Mutating a nanobody against Protocadherin-16

The target was a cadherin domain of human Protocadherin-16: YPREYAASISAQSPPGTAVLRLRAHDPDQGSHGRLSYHILAGNSPPLFTLDEQSGLLTVAWPLARRANSVVQLEIGAEDGGGLQAEPSARVDISIVPGTPTPPIF

The starting nanobody, numbered sequentially along its chain, was: QLQLVESGGGLVQAGGSLRLSCTASGSKDDLGWFRQGPGKEREFVAVIEDEGGEPYYVDSVKGRFTISRDNAKNTLYLQMNSLKSEDTAVYYCAATGDDYDSDSVYWGKGTRVTVSS

The two are predicted to dock like this:
């Protein structure tokens, strides 16, 4: 079943900033129970990177030029035999401008 | 149009070093290195901004790899030290253009690095 995730990230976030962690649920898999996470679509330009083991999605490119845009990623998980353990997930990442504005008044 | 040509790959023993080069022609902004290991998707390695931003590295290469650029020569470098077998991959130079309206990411053809034990 597709999973949907939504996150916001500041356009001022430097490369290396964590966005979110994806989780695939297949605890009963045998010798192929370890999952590898992969970005299947939507990462062009390659603004984000995904740790294959942990599922941690992080900023890979500077985002300053992308304020007010939404990046839609498709992310899959595969077991050690190359079989998909779950349906792909959709991730919507809203890139928001700037640092927080100080309180006014 | 932006063209990227990588060189410097080869076979090296674990613990060894290589320096990759990428000659970029045309307008560019951010430059980086990605790699694709056997049976894997292309993954991020390092990035450096055009205007002197701090380099950023994937955790698995921090302390071992150094990205640098020479804007006078239009060349991006990746110094790879203390190489491990898991560093075996085709390494790709990548760039975004200097135009805010461009969505394009340009890729080189790749240079193969093989680390043997």

All structures and outcomes here were computed rather than measured, so read every effect on binding as a prediction.

1. The first variant was G97->D, at a binder glycine that made a backbone hydrogen bond with target R65. Predicted binding was essentially unchanged, and the starting design remained the baseline. The aspartate held no steady contact with the target, so its negative charge apparently found no partner.

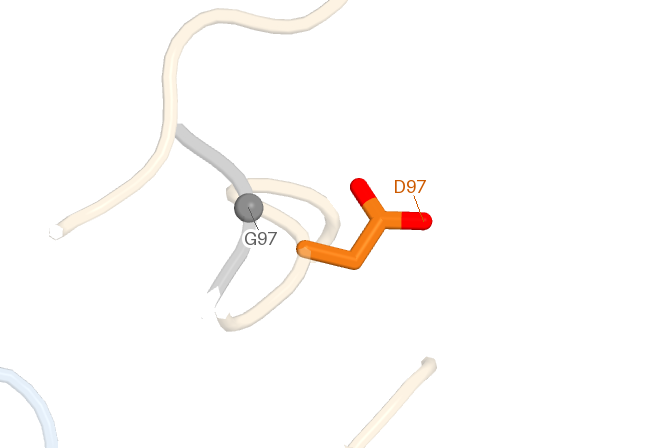
G97->D, with the old residue gray and the new one orange; target residues, blue in these close-ups, are too distant to appear here. Throughout, dashed lines are the polar contacts of just the one model drawn; the description keeps to bonds found in a majority of the models.

2. Y56->N replaced a binder tyrosine that rested against target P15 and G16. The mutation was predicted to destabilize the complex and was dropped. The variant could not be placed reliably on the target, but a broad ring plausibly covered this proline-glycine loop better than a small polar amide could.

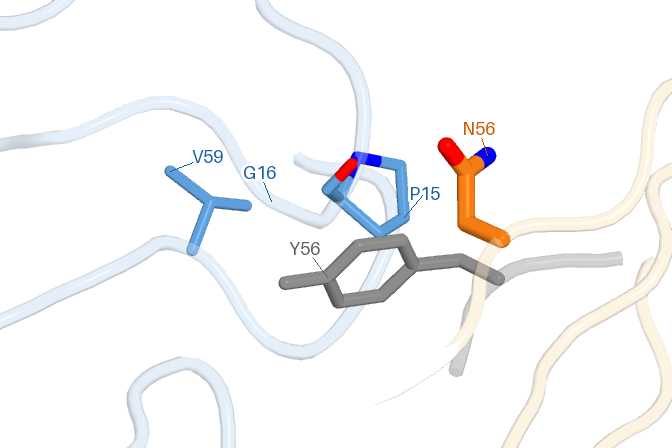
Y56->N, with target P15, G16 and V59.

3. G97->Q returned to the glycine hydrogen-bonded to target R65. It made little difference to predicted binding and was not kept. Its modeled position was uncertain, though the result, like that for aspartate, suggested that glycine was not essential here.

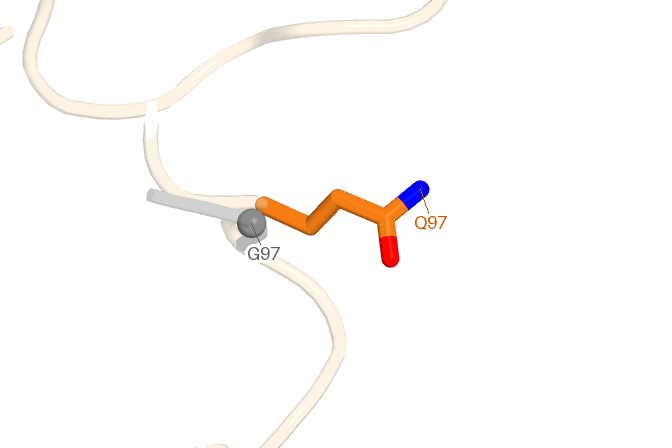
G97->Q laid onto the earlier design's pose, with no target residue near enough to draw.

4. D30->L and Y100->E came together. Binder D30 lay against target W61 and P62, while binder Y100 had no lasting contact. The pair was predicted to diminish binding, and the baseline stood. With no dependable pose and two simultaneous changes, neither mutation could be blamed individually.

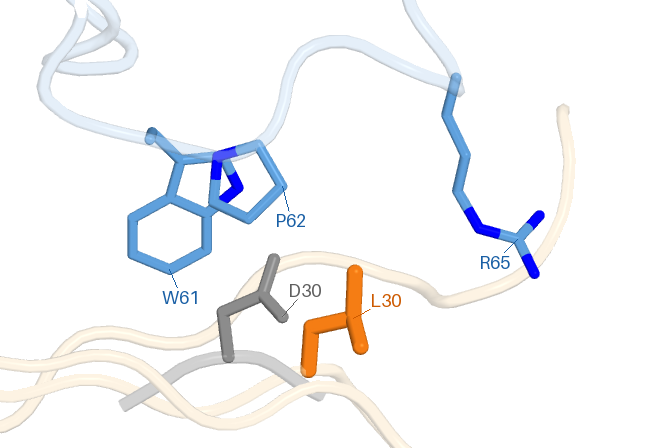
D30->L, with target W61, P62 and R65.

5. A94->Q lengthened a binder alanine that only grazed target W61. It was predicted to destabilize the complex and was set aside. The new contacts were unclear; one possibility was that glutamine was too large or too polar for the space beside the tryptophan.

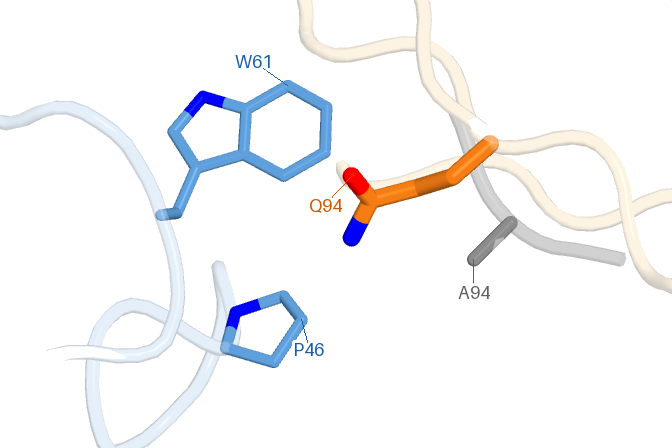
A94->Q, with target P46 and W61.

6. D30->K reversed the charge of the aspartate lying on target W61 and P62. The prediction was diminished binding, so D30 stayed. No trustworthy arrangement emerged, but a positive lysine may have been unwelcome near target R65.

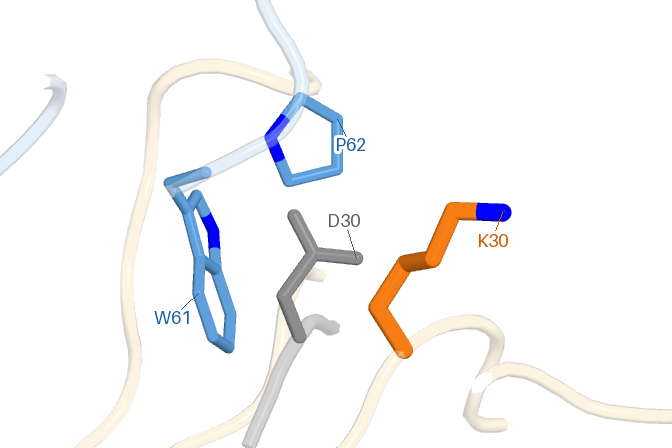
D30->K, with target W61 and P62.

7. D30->E added one methylene to the same aspartate beside target W61 and P62. Predicted binding held level, and the baseline was retained. Although the pose was uncertain, the contrast with lysine suggested that charge mattered more here than exact length.

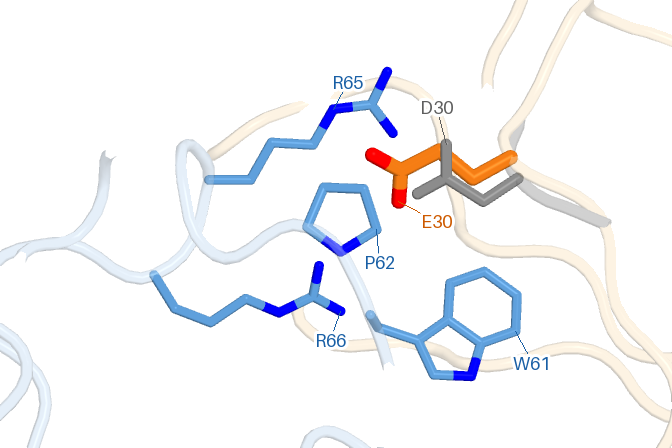
D30->E, with target W61, P62, R65 and R66.

8. T96->Q was paired with Y100->P. Binder T96 only brushed target R65, and binder Y100 had no steady partner. Together they were predicted to stabilize the complex, and both entered the baseline. Q96 packed against target W61 and R65 and hydrogen-bonded to W61 and R66. P100 just touched R65, and binder D103 gained a backbone hydrogen bond with R66. Glutamine's longer reach and its amide, both donor and acceptor, offered a likely explanation, but proline could also have shaped the loop, and neither mutation was tried alone.

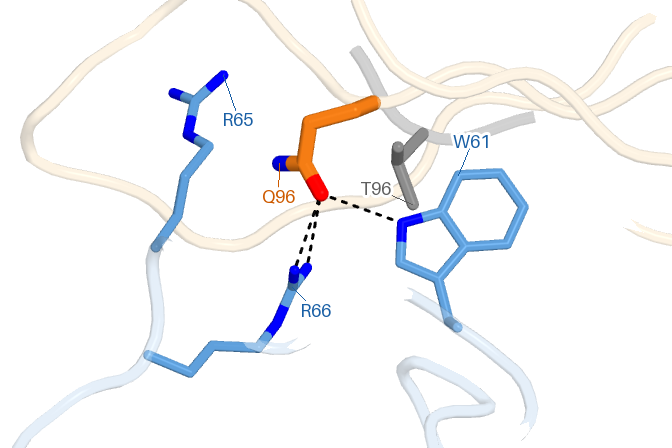
T96->Q, with target W61, R65 and R66.

9. V47->F and V105->W made two binder valines aromatic. V47 touched target P15 and W61, while V105 now touched target P45 and W61. This variant was predicted to destabilize the complex severely and was discarded. It had no reliable pose; one or both rings may have crowded W61.

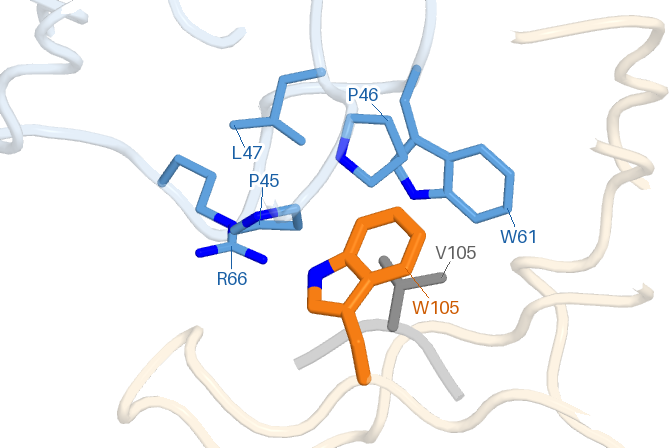
V105->W, with target P45, P46, L47, W61 and R66.

10. D29->Y changed the binder aspartate that formed a salt bridge with target R65. Binding was predicted to diminish, and D29 was retained. The geometry was unresolved, but neutral tyrosine could not supply that charge pairing, a likely reason for the loss.

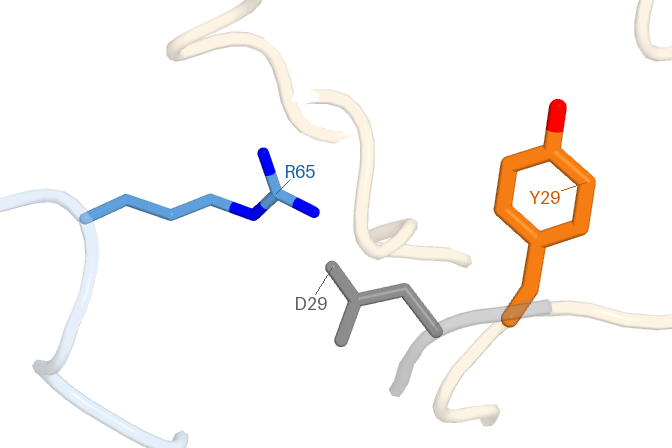
D29->Y, with target R65.

11. L31->I moved the branch point of a binder side chain at the edge of target W61. The predicted effect was negligible, and the mutation was not adopted. Isoleucine likewise only skimmed the ring, perhaps why its shape mattered little. Binder Q96 lost its hydrogen bond to W61 at no evident cost.

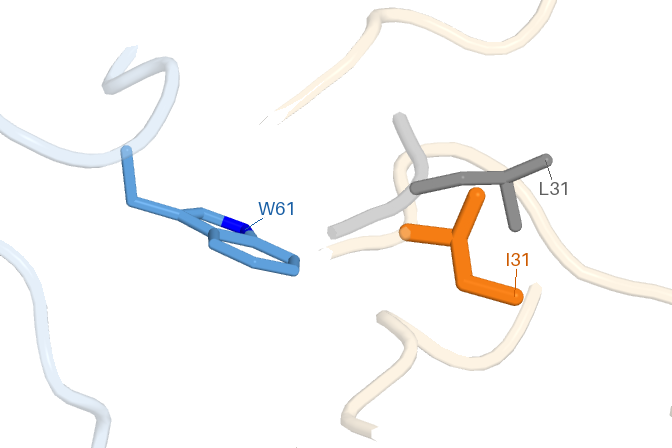
L31->I, with target W61.

12. V105->L extended the valine that sat against target P45 and W61. It was predicted to boost binding greatly, and this variant became the baseline. Leucine kept both contacts and also reached target P46. Its extra carbon probably filled the nonpolar space among the prolines and the tryptophan more completely.

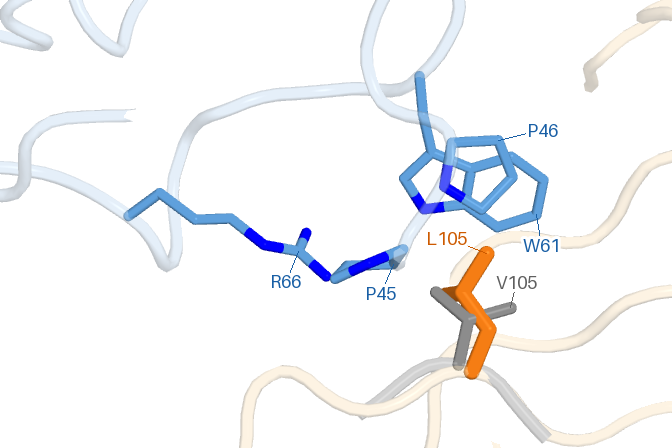
V105->L, with target P45, P46, W61 and R66.

13. D99->E lengthened a binder residue that shared a backbone hydrogen bond with target R65. Predicted stability hardly moved, leaving the baseline as it was. Glutamate preserved the bond, which apparently did not depend on side-chain length.

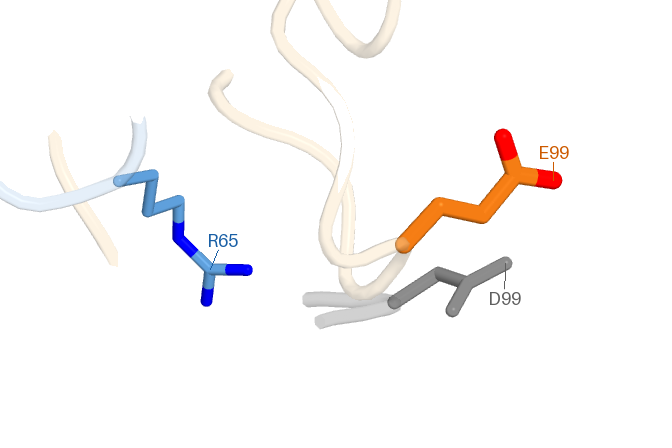
D99->E, with target R65.

14. G97->T put a branched residue at the glycine hydrogen-bonded to target R65. It was predicted to leave binding about the same and was not carried forward. The backbone bond survived, while binder D103 stopped packing on target R66. As with aspartate and glutamine, a side chain here seemed to add little.

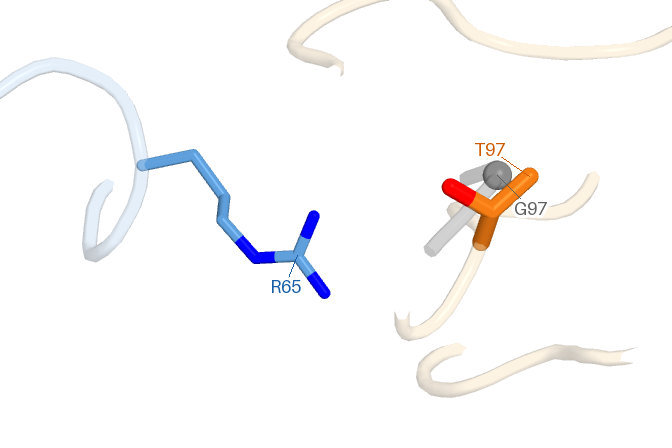
G97->T, with target R65.

15. K28->T replaced a binder lysine with no persistent target contact. The mutation was predicted to stabilize the complex and joined the baseline. Threonine had no steady contact either, and binder D103 lost its packing against target R66, so the contacts did not explain the gain.

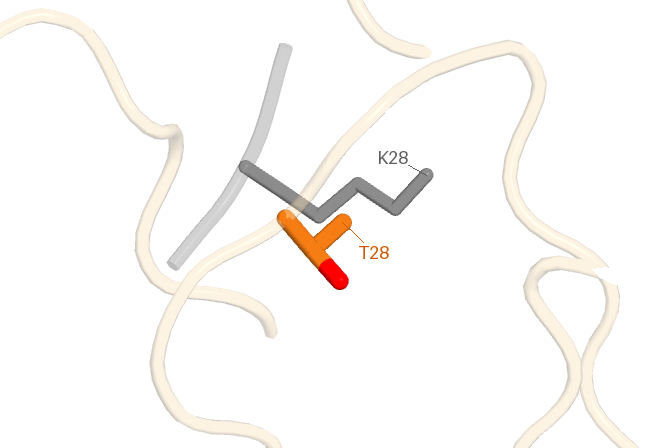
K28->T, with no target residue close enough to show.

16. V47->W and A94->F were introduced together. Binder V47 contacted target P15 and W61, and binder A94 by now also packed against W61. They were predicted to diminish binding sharply, and neither was kept. The binder could not be positioned with confidence. Crowding around W61 would fit the earlier losses involving these positions, although position 47 was never changed alone.

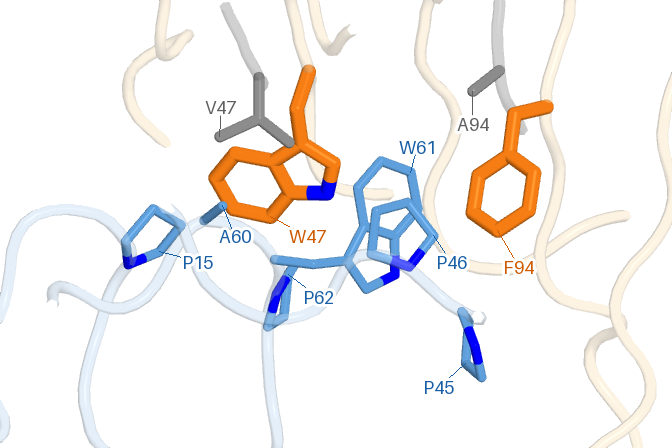
V47->W and A94->F, with target P15, P45, P46, A60, W61 and P62.

17. D103->G removed the side chain of a binder residue joined to target R66 by a backbone hydrogen bond. The complex was predicted to be about as stable as before, and D103 stayed. Glycine made the same bond, suggesting that the carboxylate was dispensable.

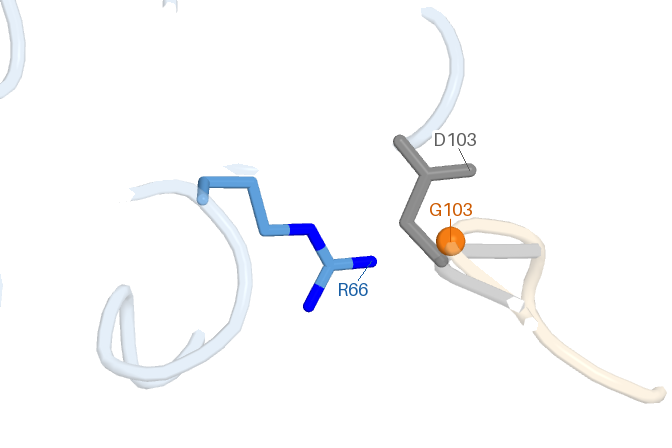
D103->G, with target R66.

18. Q96->I replaced the glutamine that lay against target W61 and R65 and hydrogen-bonded to R66. It was predicted to destabilize the complex greatly and was rejected. The binder adopted a different pose, with I96 against target P45, P46 and W61. Isoleucine, branched near the backbone like the original threonine, presumably lacked the reach and polar tip needed to hold the earlier arrangement.

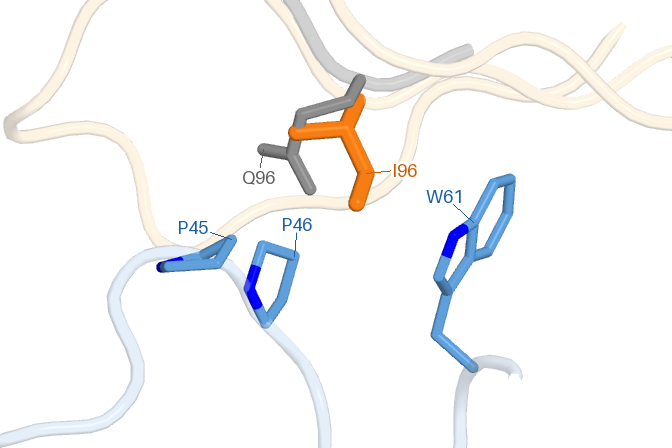
Q96->I, with the old binder laid onto the new pose, beside target P45, P46 and W61.

19. D98->L was combined with L105->Y. Binder D98 lightly touched target R65, and binder L105 nestled against target P45, P46 and W61. The combination was predicted to diminish binding, so the baseline held. L98 made a backbone hydrogen bond with R65, and Y105 kept leucine's packing partners while hydrogen-bonding to W61. Target R66 gained a salt bridge with binder D103 but lost its hydrogen bond with binder Q96. That loss, or the larger ring, may have outweighed the new bonds, but the two mutations were not separated.

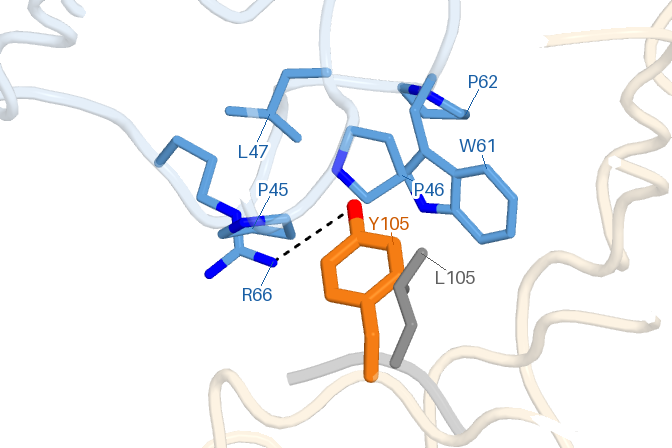
L105->Y, with target P45, P46, L47, W61, P62 and R66.

The best design carried K28->T, T96->Q, Y100->P and V105->L, which together were predicted to boost binding greatly over the start, with a confidently modeled interface: QLQLVESGGGLVQAGGSLRLSCTASGSTDDLGWFRQGPGKEREFVAVIEDEGGEPYYVDSVKGRFTISRDNAKNTLYLQMNSLKSEDTAVYYCAAQGDDPDSDSLYWGKGTRVTVSS

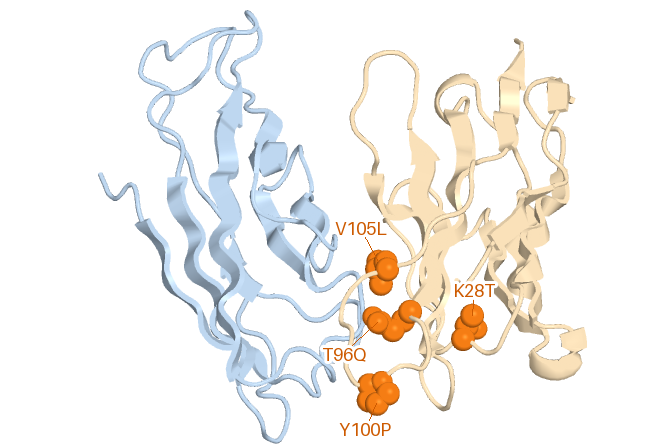
The whole final complex, with the target pale blue, the binder pale orange and the side chains that differ from the start as orange spheres.

The predictions favored a close nonpolar fit around target W61 and the nearby prolines. Binder F34, V47, A94 and L105 surrounded the tryptophan, with leucine at 105 giving the largest gain from a single mutation. Binder aromatics widened the footprint: Y56 covered target P15 and G16, and the untested F44 and W107 met target T49 and A60, and target P46, respectively.

Toward target R65 and R66, the predictions favored polar partners on the binder: aspartate at 29 for the salt bridge, an acidic residue at 30, and glutamine at 96, spanning W61 and both arginines. Binder positions 97, 99, 102 and 103 added backbone hydrogen bonds, and 97, 99 and 103 tolerated the substitutions tried. Threonine was preferred to lysine at 28, for no visible reason.

The predictions disfavored a positive charge at binder position 30 and the loss of D29's charge, Y56's ring or Q96's amide. They also disfavored every variant with a bulkier residue at 47 or 94 or an aromatic at 105, though most of that evidence came from paired mutations.